Mutating an antibody against a Bacillaceae glutaredoxin domain

The target is a glutaredoxin domain-containing protein from Bacillaceae: MSTSIIVYTQQSCSHCHRQMEWMNKKHIPFEERDISNEDCRNEFLDLEGKGTPLTLLKSKNTNEIITGFNEKMLAKRLLLD

The starting antibody Fv (each chain numbered sequentially, with heavy and light residues prefixed H: and L: and target residues unprefixed): VH: EVQLVESGGALVQPGRSLRLSCAASGFEFKFEDMHWVRQAPGKGLEWVSGISYNGDSTGYADSVKGRFTISRDNAKNSLYLQVNSLRAEDTALYYCVKMIDPNEYPNEEYKDYAYWGQGTLVTVSS VL: DIVMTQFPLSLPVTPGEPASISCRSSQSLLDFFGRNLLDWYLQKPGQSPQLLIYLASNRASGVPDRFSGSGSGTDFTLKISRVEAEDVGVYYCMQSFQYLTFGQGTRLEIK

Computed backbone of the complex, before any changes:
Amino acid sequence: MSTSIIVYTQQSCSHCHRQMEWMNKKHIPFEERDISNEDCRNEFLDLEGKGTPLTLLKSKNTNEIITGFNEKMLAKRLLLD
Amino acid sequence: EVQLVESGGALVQPGRSLRLSCAASGFEFKFEDMHWVRQAPGKGLEWVSGISYNGDSTGYADSVKGRFTISRDNAKNSLYLQVNSLRAEDTALYYCVKMIDPNEYPNEEYKDYAYWGQGTLVTVSS
Amino acid sequence: DIVMTQFPLSLPVTPGEPASISCRSSQSLLDFFGRNLLDWYLQKPGQSPQLLIYLASNRASGVPDRFSGSGSGTDFTLKISRVEAEDVGVYYCMQSFQYLTFGQGTRLEIK
């Protein structure tokens, strides 16, 4: 199974909106989890999140966290080359 | 460089209406929440209204609820404030403001700092 | 609504001396990230406000290191280690926890 991608967001978060627009343009599927929802917020805090966006890359036996909208790192991890 | 340029302030009689405008440049306006803050002559700063980046959420100070309407046009990089039923206590310099977003990870490449225009003066006098 | 109270409201200072401005909020400004949603602004005579300190203690770009912010929860302090003539103006604290609210302002003057 390929990597699944979760993006933790909040409504007042300009970089969240930039990242999601970028991912949509690149046809990278992801699940948005808005931390205004209590369950999503608890997941986010369990990941020791300190701000948004926070991107969780879930592979078979590994999880990787990317903090903030880091376009270079996202491209490196998600778009090959 | 970031610029916020307000316009539309005037001297008007009580009960009249004005439309204030703010032209934004130097940052990606469509991704940023925006605010109006006013300052009466010789007085402190007062938040008036805020609008989310996409326009779906707005907020107003109690002193202006029902009389003022904030809006934005992201295609024109413009913020607006419709100010109706003006009163003497609405006399102020009105600033267009971009604030920092305190809950996001910062990124200097996207001009994350706070920015204020020079303001546009509304005077309400009989 | 969150009420922001500054003290003192007027602050005459001899050049070269330190200055300290207090800001108290009616409720905690600490968010669930552990950040204090409190900023400090300076409005110099005839100018728009400019950001000095954000999130209680971070200096904005270009702000001299003689300015420092501290505090947490409900009590915050802005300090100027050595006041210079260019520091004259009105200092405002602002909360962004629930909408926005400014303190009344502290007018710093050279005596």

Everything said here about structures and binding comes from computed predictions, not measurements.

1. What does H:N103Q + H:Y105T, in CDR-H3, do to the starting design? Result: a large predicted loss. In the parent, both residues pair their backbones with Thr52, while H:Tyr105 also hydrogen-bonds to the backbone of Lys50 and Gly51 and lies against Thr67 and Gly68. Threonine probably cannot cover that surface, but the variant has no reliable pose, and either mutation could be responsible.

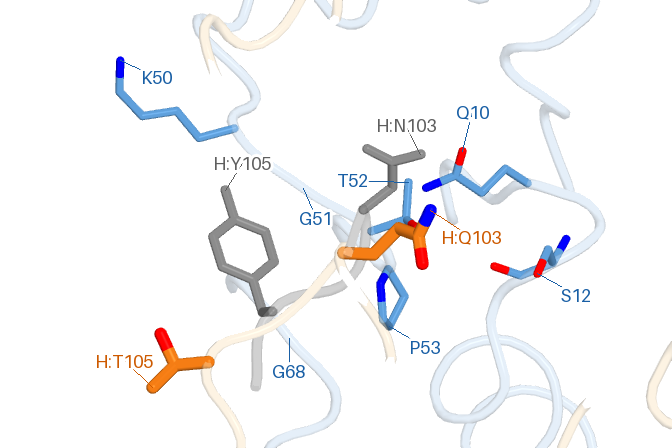
H:Y105T and H:N103Q laid onto the parent's pose near Gln10 and Lys50 to Pro53, with old side chains gray, new ones orange and target residues blue. In every panel, a dashed line is a polar contact in that particular model; some don't hold up in repeat predictions, and the text doesn't count them.

2. What follows from H:D33L + H:E104M, in CDR-H1 and CDR-H3? Result: the predicted effect is positive, and this becomes the parent. H:Leu33 rests against Ser12, where aspartate made a hydrogen bond. H:Met104 trades glutamate's hydrogen bonds to Ser14 and His15 for packing along Cys13, Ser14 and His15. Nearby, H:Phe31 and H:Glu32 gain contact with Ser14, while hydrogen bonds from H:Tyr53 to His17 and H:Asp112 to His15 disappear. Burying neutral side chains may cost less than burying acids here, though the two mutations share the credit.

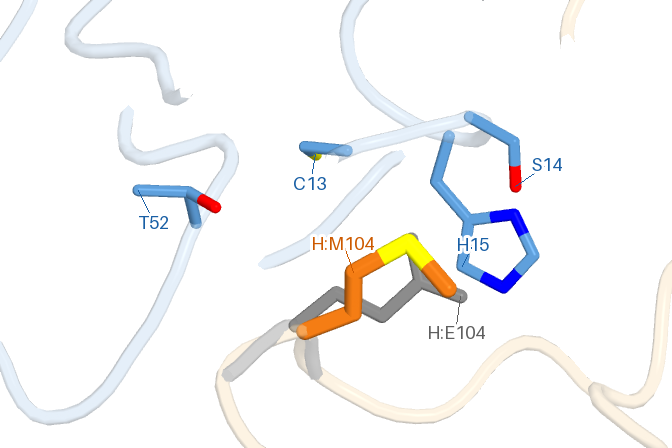
H:E104M beside Cys13, Ser14, His15 and Thr52.

3. How does H:F31Y + H:D101Y + H:M104H, across the same two loops, fare? Result: the predicted effect is strongly negative, with no trustworthy pose. The parent's H:Phe31 spans the helix face of Ser14, His17, Arg18 and Glu21, H:Asp101 hydrogen-bonds to Ser12 and the Cys13 backbone, and H:Met104 covers Cys13 to His15. Bulkier rings may crowd this region.

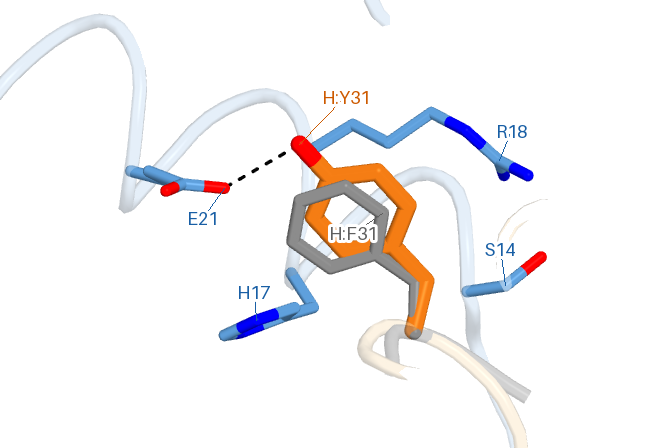
H:F31Y beside Ser14, His17, Arg18 and Glu21.

4. What about H:E32Y + H:Y105M + L:F33W, in CDR-H1, CDR-H3 and CDR-L1? Result: a large predicted loss. The mutations remove the acid that binds Ser14 and Arg18, replace the tyrosine lying along Lys50 to Pro53, and enlarge the ring touching Ile35, Phe44, Lys50 and Gly51. The variant cannot be placed with confidence, so the cause stays open.

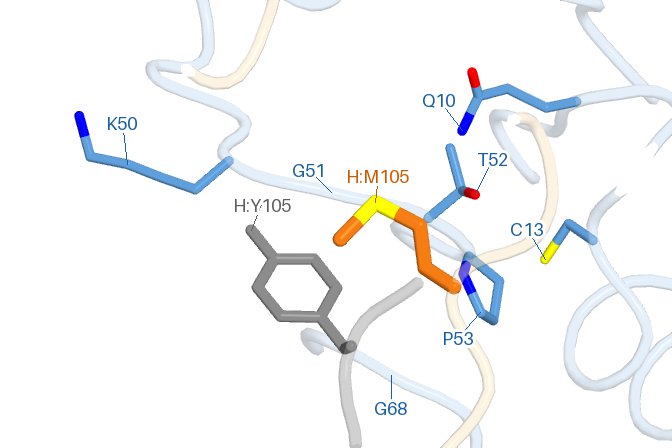
H:Y105M laid onto the parent's pose near Lys50 to Pro53 and Gly68.

5. How does H:E32Y + H:M104D, both facing Ser14, compare with the parent? Result: the predicted effect is sharply negative. H:Tyr32 touches Ser14 and hydrogen-bonds to Arg18, but cannot form glutamate's salt bridge. H:Asp104 makes hydrogen bonds to Ser14 and His15, much like the original glutamate, while L:Arg35 loses its bond to the Lys50 backbone. The new bonds may not repay the cost of stripping water from an acid, but the tyrosine could also be at fault.

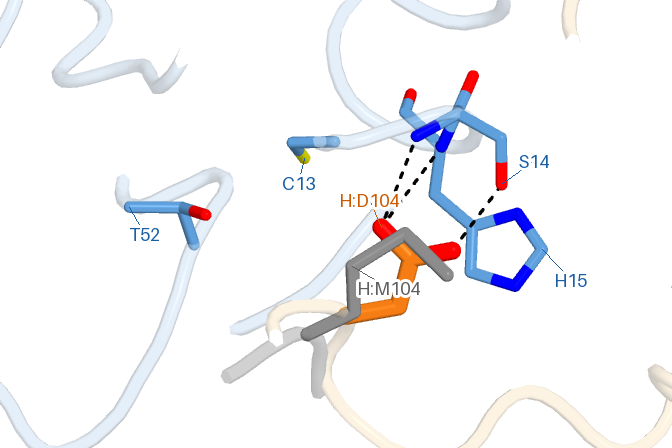
H:M104D beside Cys13, Ser14, His15 and Thr52.

6. What happens with H:F31S + H:S57T + H:N103S, one in each heavy-chain CDR? Result: a large predicted loss, without a dependable pose. H:Ser57 only grazes Gln11 in the parent, whereas H:Phe31 covers the helix and H:Asn103 bonds through its backbone to Gln10 and Thr52. Shrinking the ring to serine is a plausible cause, though it is not tested alone.

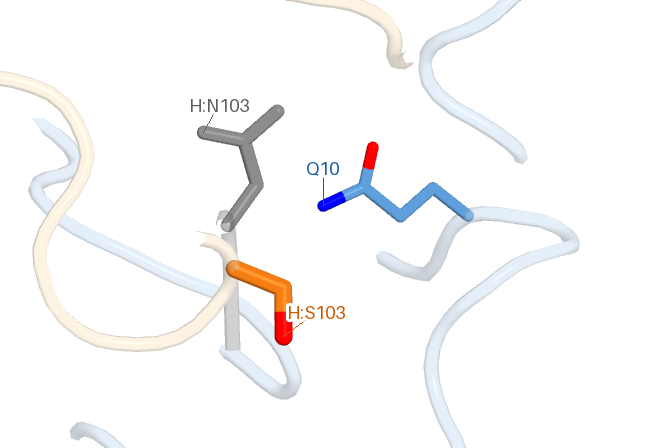
H:N103S beside Gln10.

7. And H:Y53E + L:F33W, in CDR-H2 and CDR-L1? Result: the predicted effect is strongly negative, and the pose is uncertain. Glutamate offers no ring to replace that of H:Tyr53 against His17. Tryptophan may be too large for the space L:Phe33 occupies by Ile35 and Phe44, but both of its appearances involve other mutations.

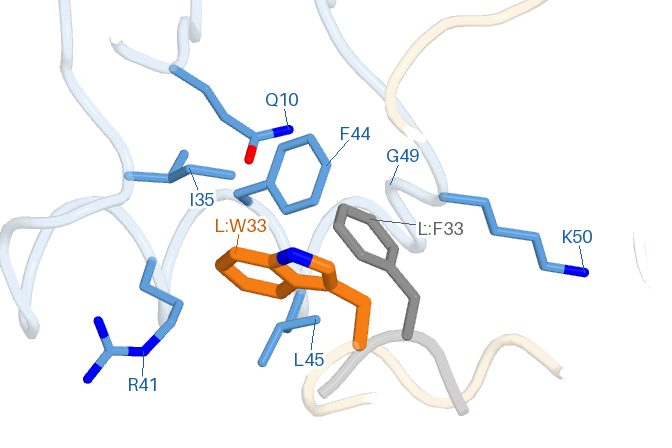
L:F33W among Ile35, Phe44, Leu45 and Lys50.

8. What comes of H:E28D + H:Y53F + H:S57Q, in CDR-H1 and CDR-H2? Result: a large predicted loss. H:Asp28 keeps the salt bridge to Arg18, H:Phe53 still lies against His17, and H:Gln57 adds a hydrogen bond to Gln11. Elsewhere, H:Glu32 loses its bond to Ser14 and H:Asp112 regains one to His15. These modest shifts do not explain so large a drop.

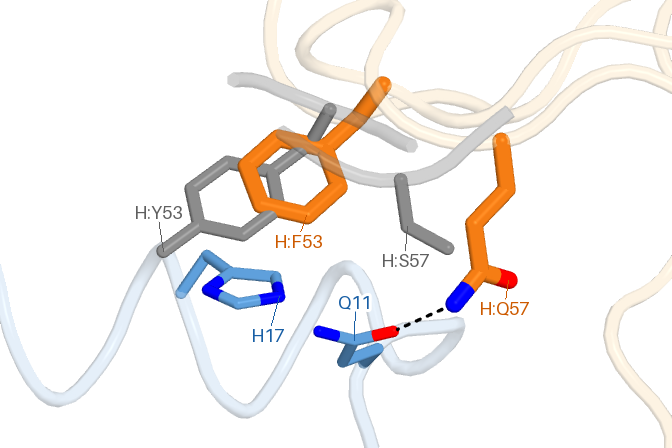
H:Y53F and H:S57Q beside Gln11 and His17.

9. What does H:N103E, in CDR-H3, do on its own? Result: the predicted effect is heavily negative, and no convincing pose emerges. The asparagine's hydrogen bonds to Gln10 and Thr52 use its backbone, which glutamate could supply too. The side chain therefore seems to matter, perhaps because a negative charge is poorly accommodated here.

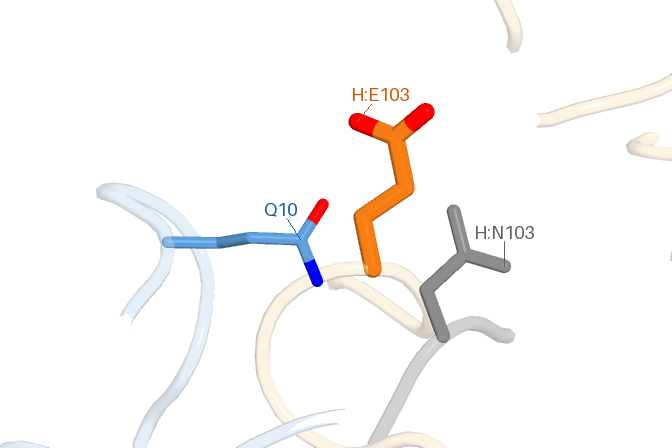
H:N103E laid onto the parent's pose beside Gln10.

10. How does H:Y105D, two residues along, fare? Result: a large predicted loss. Aspartate holds no lasting contact with the target, giving up tyrosine's packing and its hydrogen bonds to Lys50, Gly51 and Thr52. H:Asn103 also loses its backbone pairing with Thr52. This suggests that the tyrosine helps seat the surrounding loop.

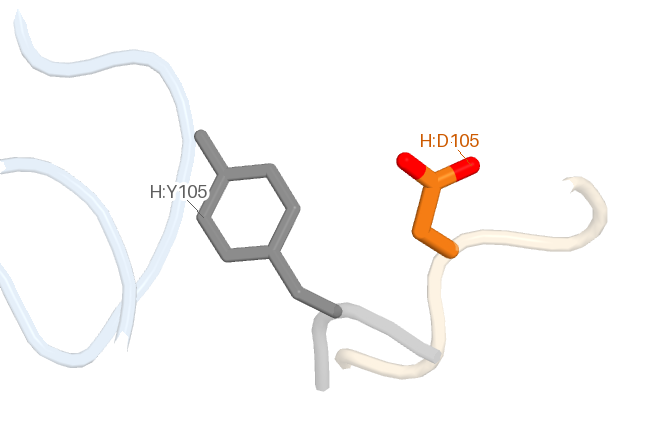
H:Y105D with the parent laid onto the new pose, and no target residue near enough to draw.

11. What is the effect of H:Y53G, in CDR-H2? Result: the predicted effect is strongly negative. Glycine has no side chain to meet His17, and H:Phe31 and H:Asp101 lose their packing on Ser14 and Ser12. The tyrosine may support these neighbouring contacts, and glycine may also loosen its loop.

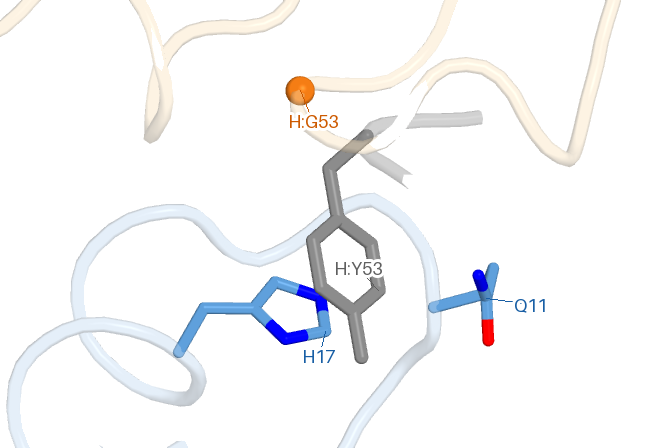
H:Y53G beside Gln11 and His17.

12. What happens with H:E28D + L:F33L + L:L37T, in CDR-H1 and CDR-L1? Result: a predicted gain, making this the new parent. H:Asp28 keeps the salt bridge to Arg18 and now packs against it too, while H:Glu32 loses its own bridge to that arginine. L:Leu33 retains only Lys50 of phenylalanine's partners, and neither L:Leu37 nor L:Thr37 has a stable target contact. The contacts do not clearly explain the gain, and H:E28D also appeared in the loss of round 8, so no single mutation can claim it.

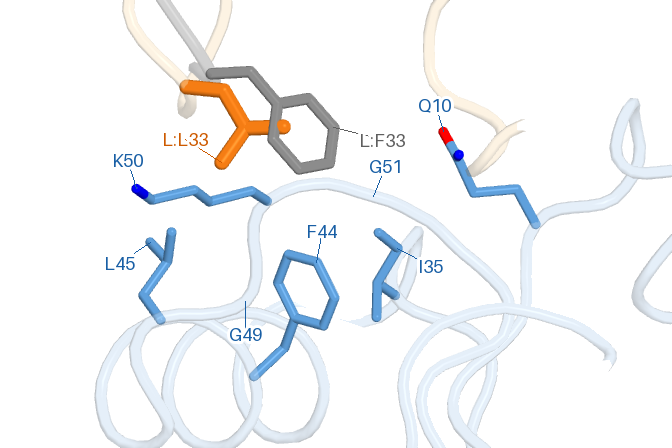
L:F33L among Ile35, Phe44, Lys50 and Gly51.

13. How does H:Y105E, in CDR-H3, compare with this parent? Result: a large predicted loss. Glutamate keeps tyrosine's hydrogen bonds to Gly51 and Thr52 and still touches Gly68, but loses Lys50, Thr67 and the packing on Thr52. H:Asp101 lets go of Ser12, and H:Lys30 comes close to the like-charged Lys25. As with aspartate, a narrow acid seems a poor substitute for a broad ring on this glycine-rich surface.

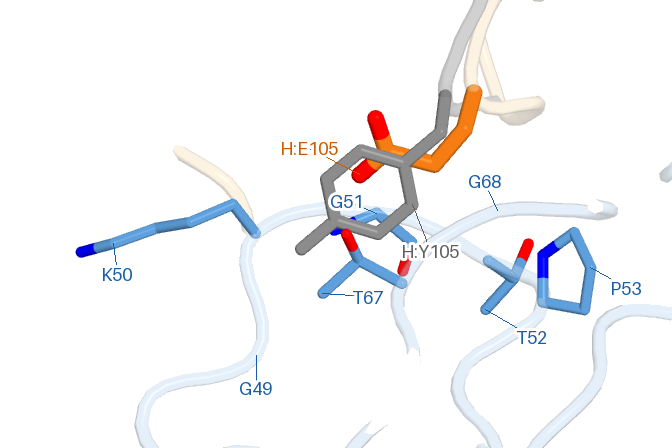
H:Y105E beside Gly49 to Pro53, Thr67 and Gly68.

14. What does H:N103F, in the same loop, do? Result: the predicted effect is positive, and the mutation is carried forward. Phenylalanine preserves asparagine's backbone pairing with Thr52 and adds packing against Gln10. As the only mutation, it earns the credit. A neutral ring probably fills space here without the penalty that glutamate's charge may carry.

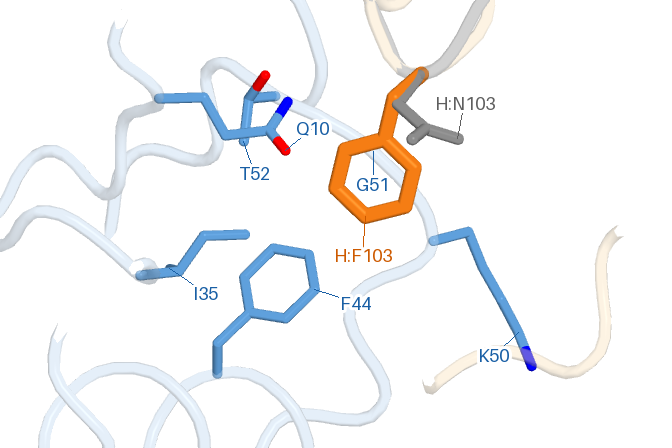
H:N103F among Gln10, Ile35, Phe44 and Lys50 to Thr52.

15. What about H:P106K, also in CDR-H3? Result: a predicted loss. Neither proline nor lysine keeps a contact with the target, yet the neighbours shift. H:Asn107 leaves His15, and H:Tyr110 exchanges its backbone bond to His15 for packing on His15 and Phe69 and a hydrogen bond to Glu71. Proline's rigidity may help hold the loop in shape.

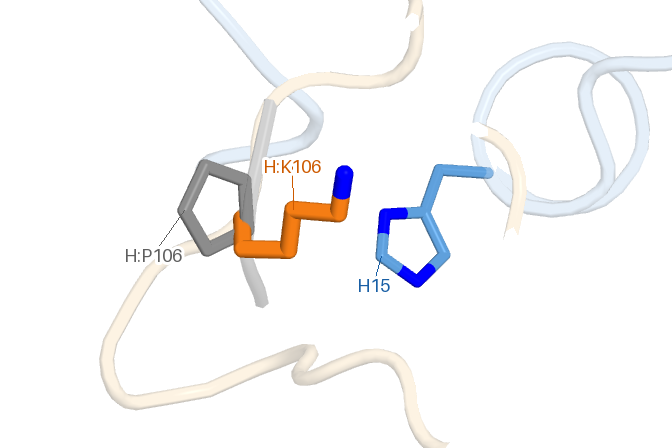
H:P106K near His15.

16. What follows from H:F31M + H:F103M + H:Y110R, in CDR-H1 and CDR-H3? Result: the predicted effect is steeply negative, with no reliable pose. Three rings give way to flexible chains: H:Phe31 on the helix, H:Phe103 at Gln10 and H:Tyr110 at Arg18. Lost flat packing is a reasonable explanation, but the shares cannot be separated.

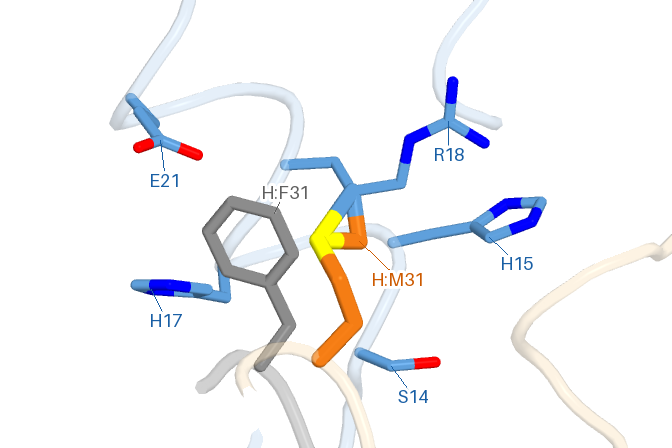
H:F31M beside Ser14, His15, His17, Arg18 and Glu21.

17. How does H:Y105F + H:Y110I + L:L33T, in CDR-H3 and CDR-L1, fare? Result: a large predicted loss, and the pose is again doubtful. H:Phe105 keeps a ring but lacks the hydroxyl available for bonding to the Lys50 and Gly51 backbone. The other mutations replace the tyrosine against Arg18 and the leucine against Lys50, so the hydroxyl's own worth remains unsettled.

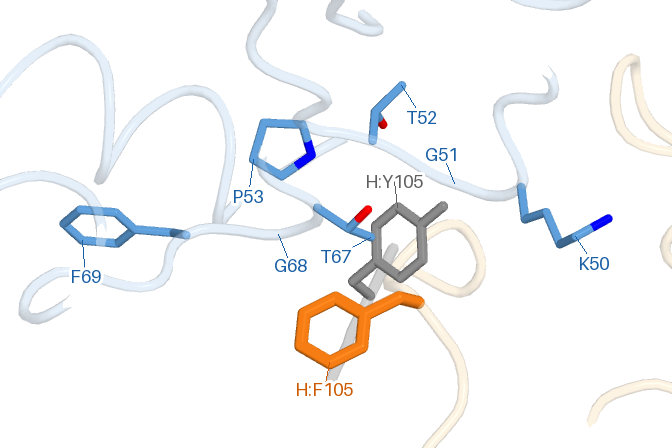
H:Y105F beside Lys50 to Pro53 and Thr67 to Phe69.

18. What does H:Y110R, in CDR-H3, do by itself? Result: the predicted effect is strongly negative. Tyrosine packs against Arg18 and bonds through its backbone to His15, whereas arginine makes no persistent target contact. H:Asp101 also loses Ser12, and new contacts from H:Glu108 to Gly68 and Phe69 do not compensate. Repulsion from Arg18 may add to the cost of removing the ring.

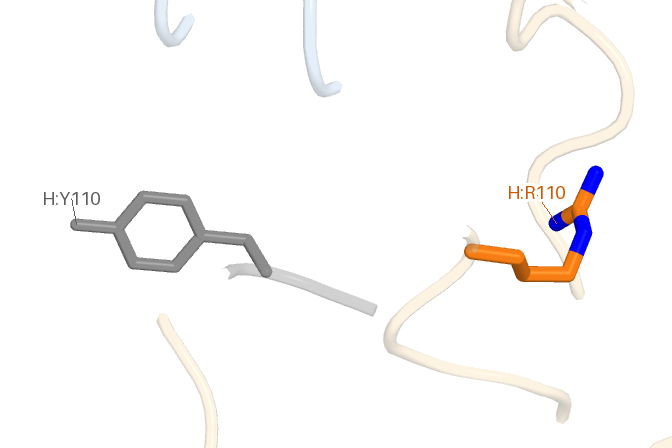
H:Y110R with the parent laid onto the new pose, and no target residue near enough to draw.

The best design comes from round 14 and carries H:E28D + H:D33L + H:N103F + H:E104M + L:F33L + L:L37T. It shows a large predicted gain over the start, with a confidently modelled interface.

Its sequence is: VH: EVQLVESGGALVQPGRSLRLSCAASGFDFKFELMHWVRQAPGKGLEWVSGISYNGDSTGYADSVKGRFTISRDNAKNSLYLQVNSLRAEDTALYYCVKMIDPFMYPNEEYKDYAYWGQGTLVTVSS VL: DIVMTQFPLSLPVTPGEPASISCRSSQSLLDFLGRNTLDWYLQKPGQSPQLLIYLASNRASGVPDRFSGSGSGTDFTLKISRVEAEDVGVYYCMQSFQYLTFGQGTRLEIK

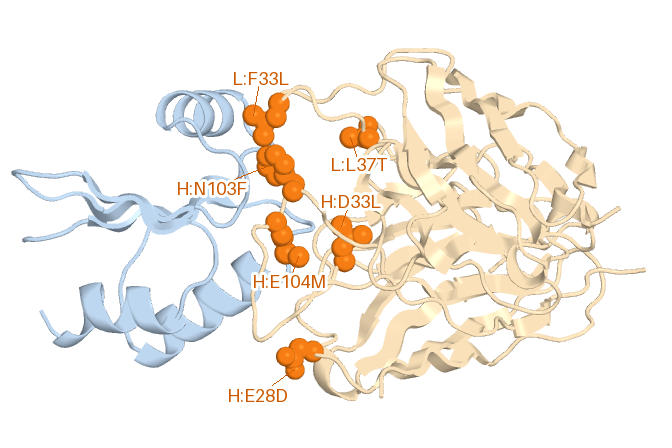
The whole final complex, with the target pale blue, the binder pale orange and the side chains that differ from the start as orange spheres.

For this target, the predictions favor a CDR-H3 that pairs its backbone with Thr52 and presents rings: H:Phe103 at Gln10, H:Tyr105 across Lys50 to Thr52, Thr67 and Gly68, and H:Tyr110 at Arg18. They also favor keeping H:Pro106 within that loop and H:Tyr53 against His17. Each of these choices is supported by a single mutation.

With less direct evidence, the predictions favor nonpolar H:Leu33 and H:Met104 over Ser12 to His15, alongside H:Asp101 bonding to Ser12. On the helix, the best design lays H:Phe31 between two salt bridges, H:Asp28 to Arg18 and H:Lys30 to Glu21. Its light chain puts L:Phe32 against Ile35, Arg41, Phe44 and Leu45, with L:Leu33 and L:Arg35 at Lys50.

The predictions argue against acids in place of H:Phe103 or H:Tyr105, arginine in place of H:Tyr110, glycine in place of H:Tyr53 and lysine in place of H:Pro106. Extra hydrogen bonds alone do not ensure a predicted gain.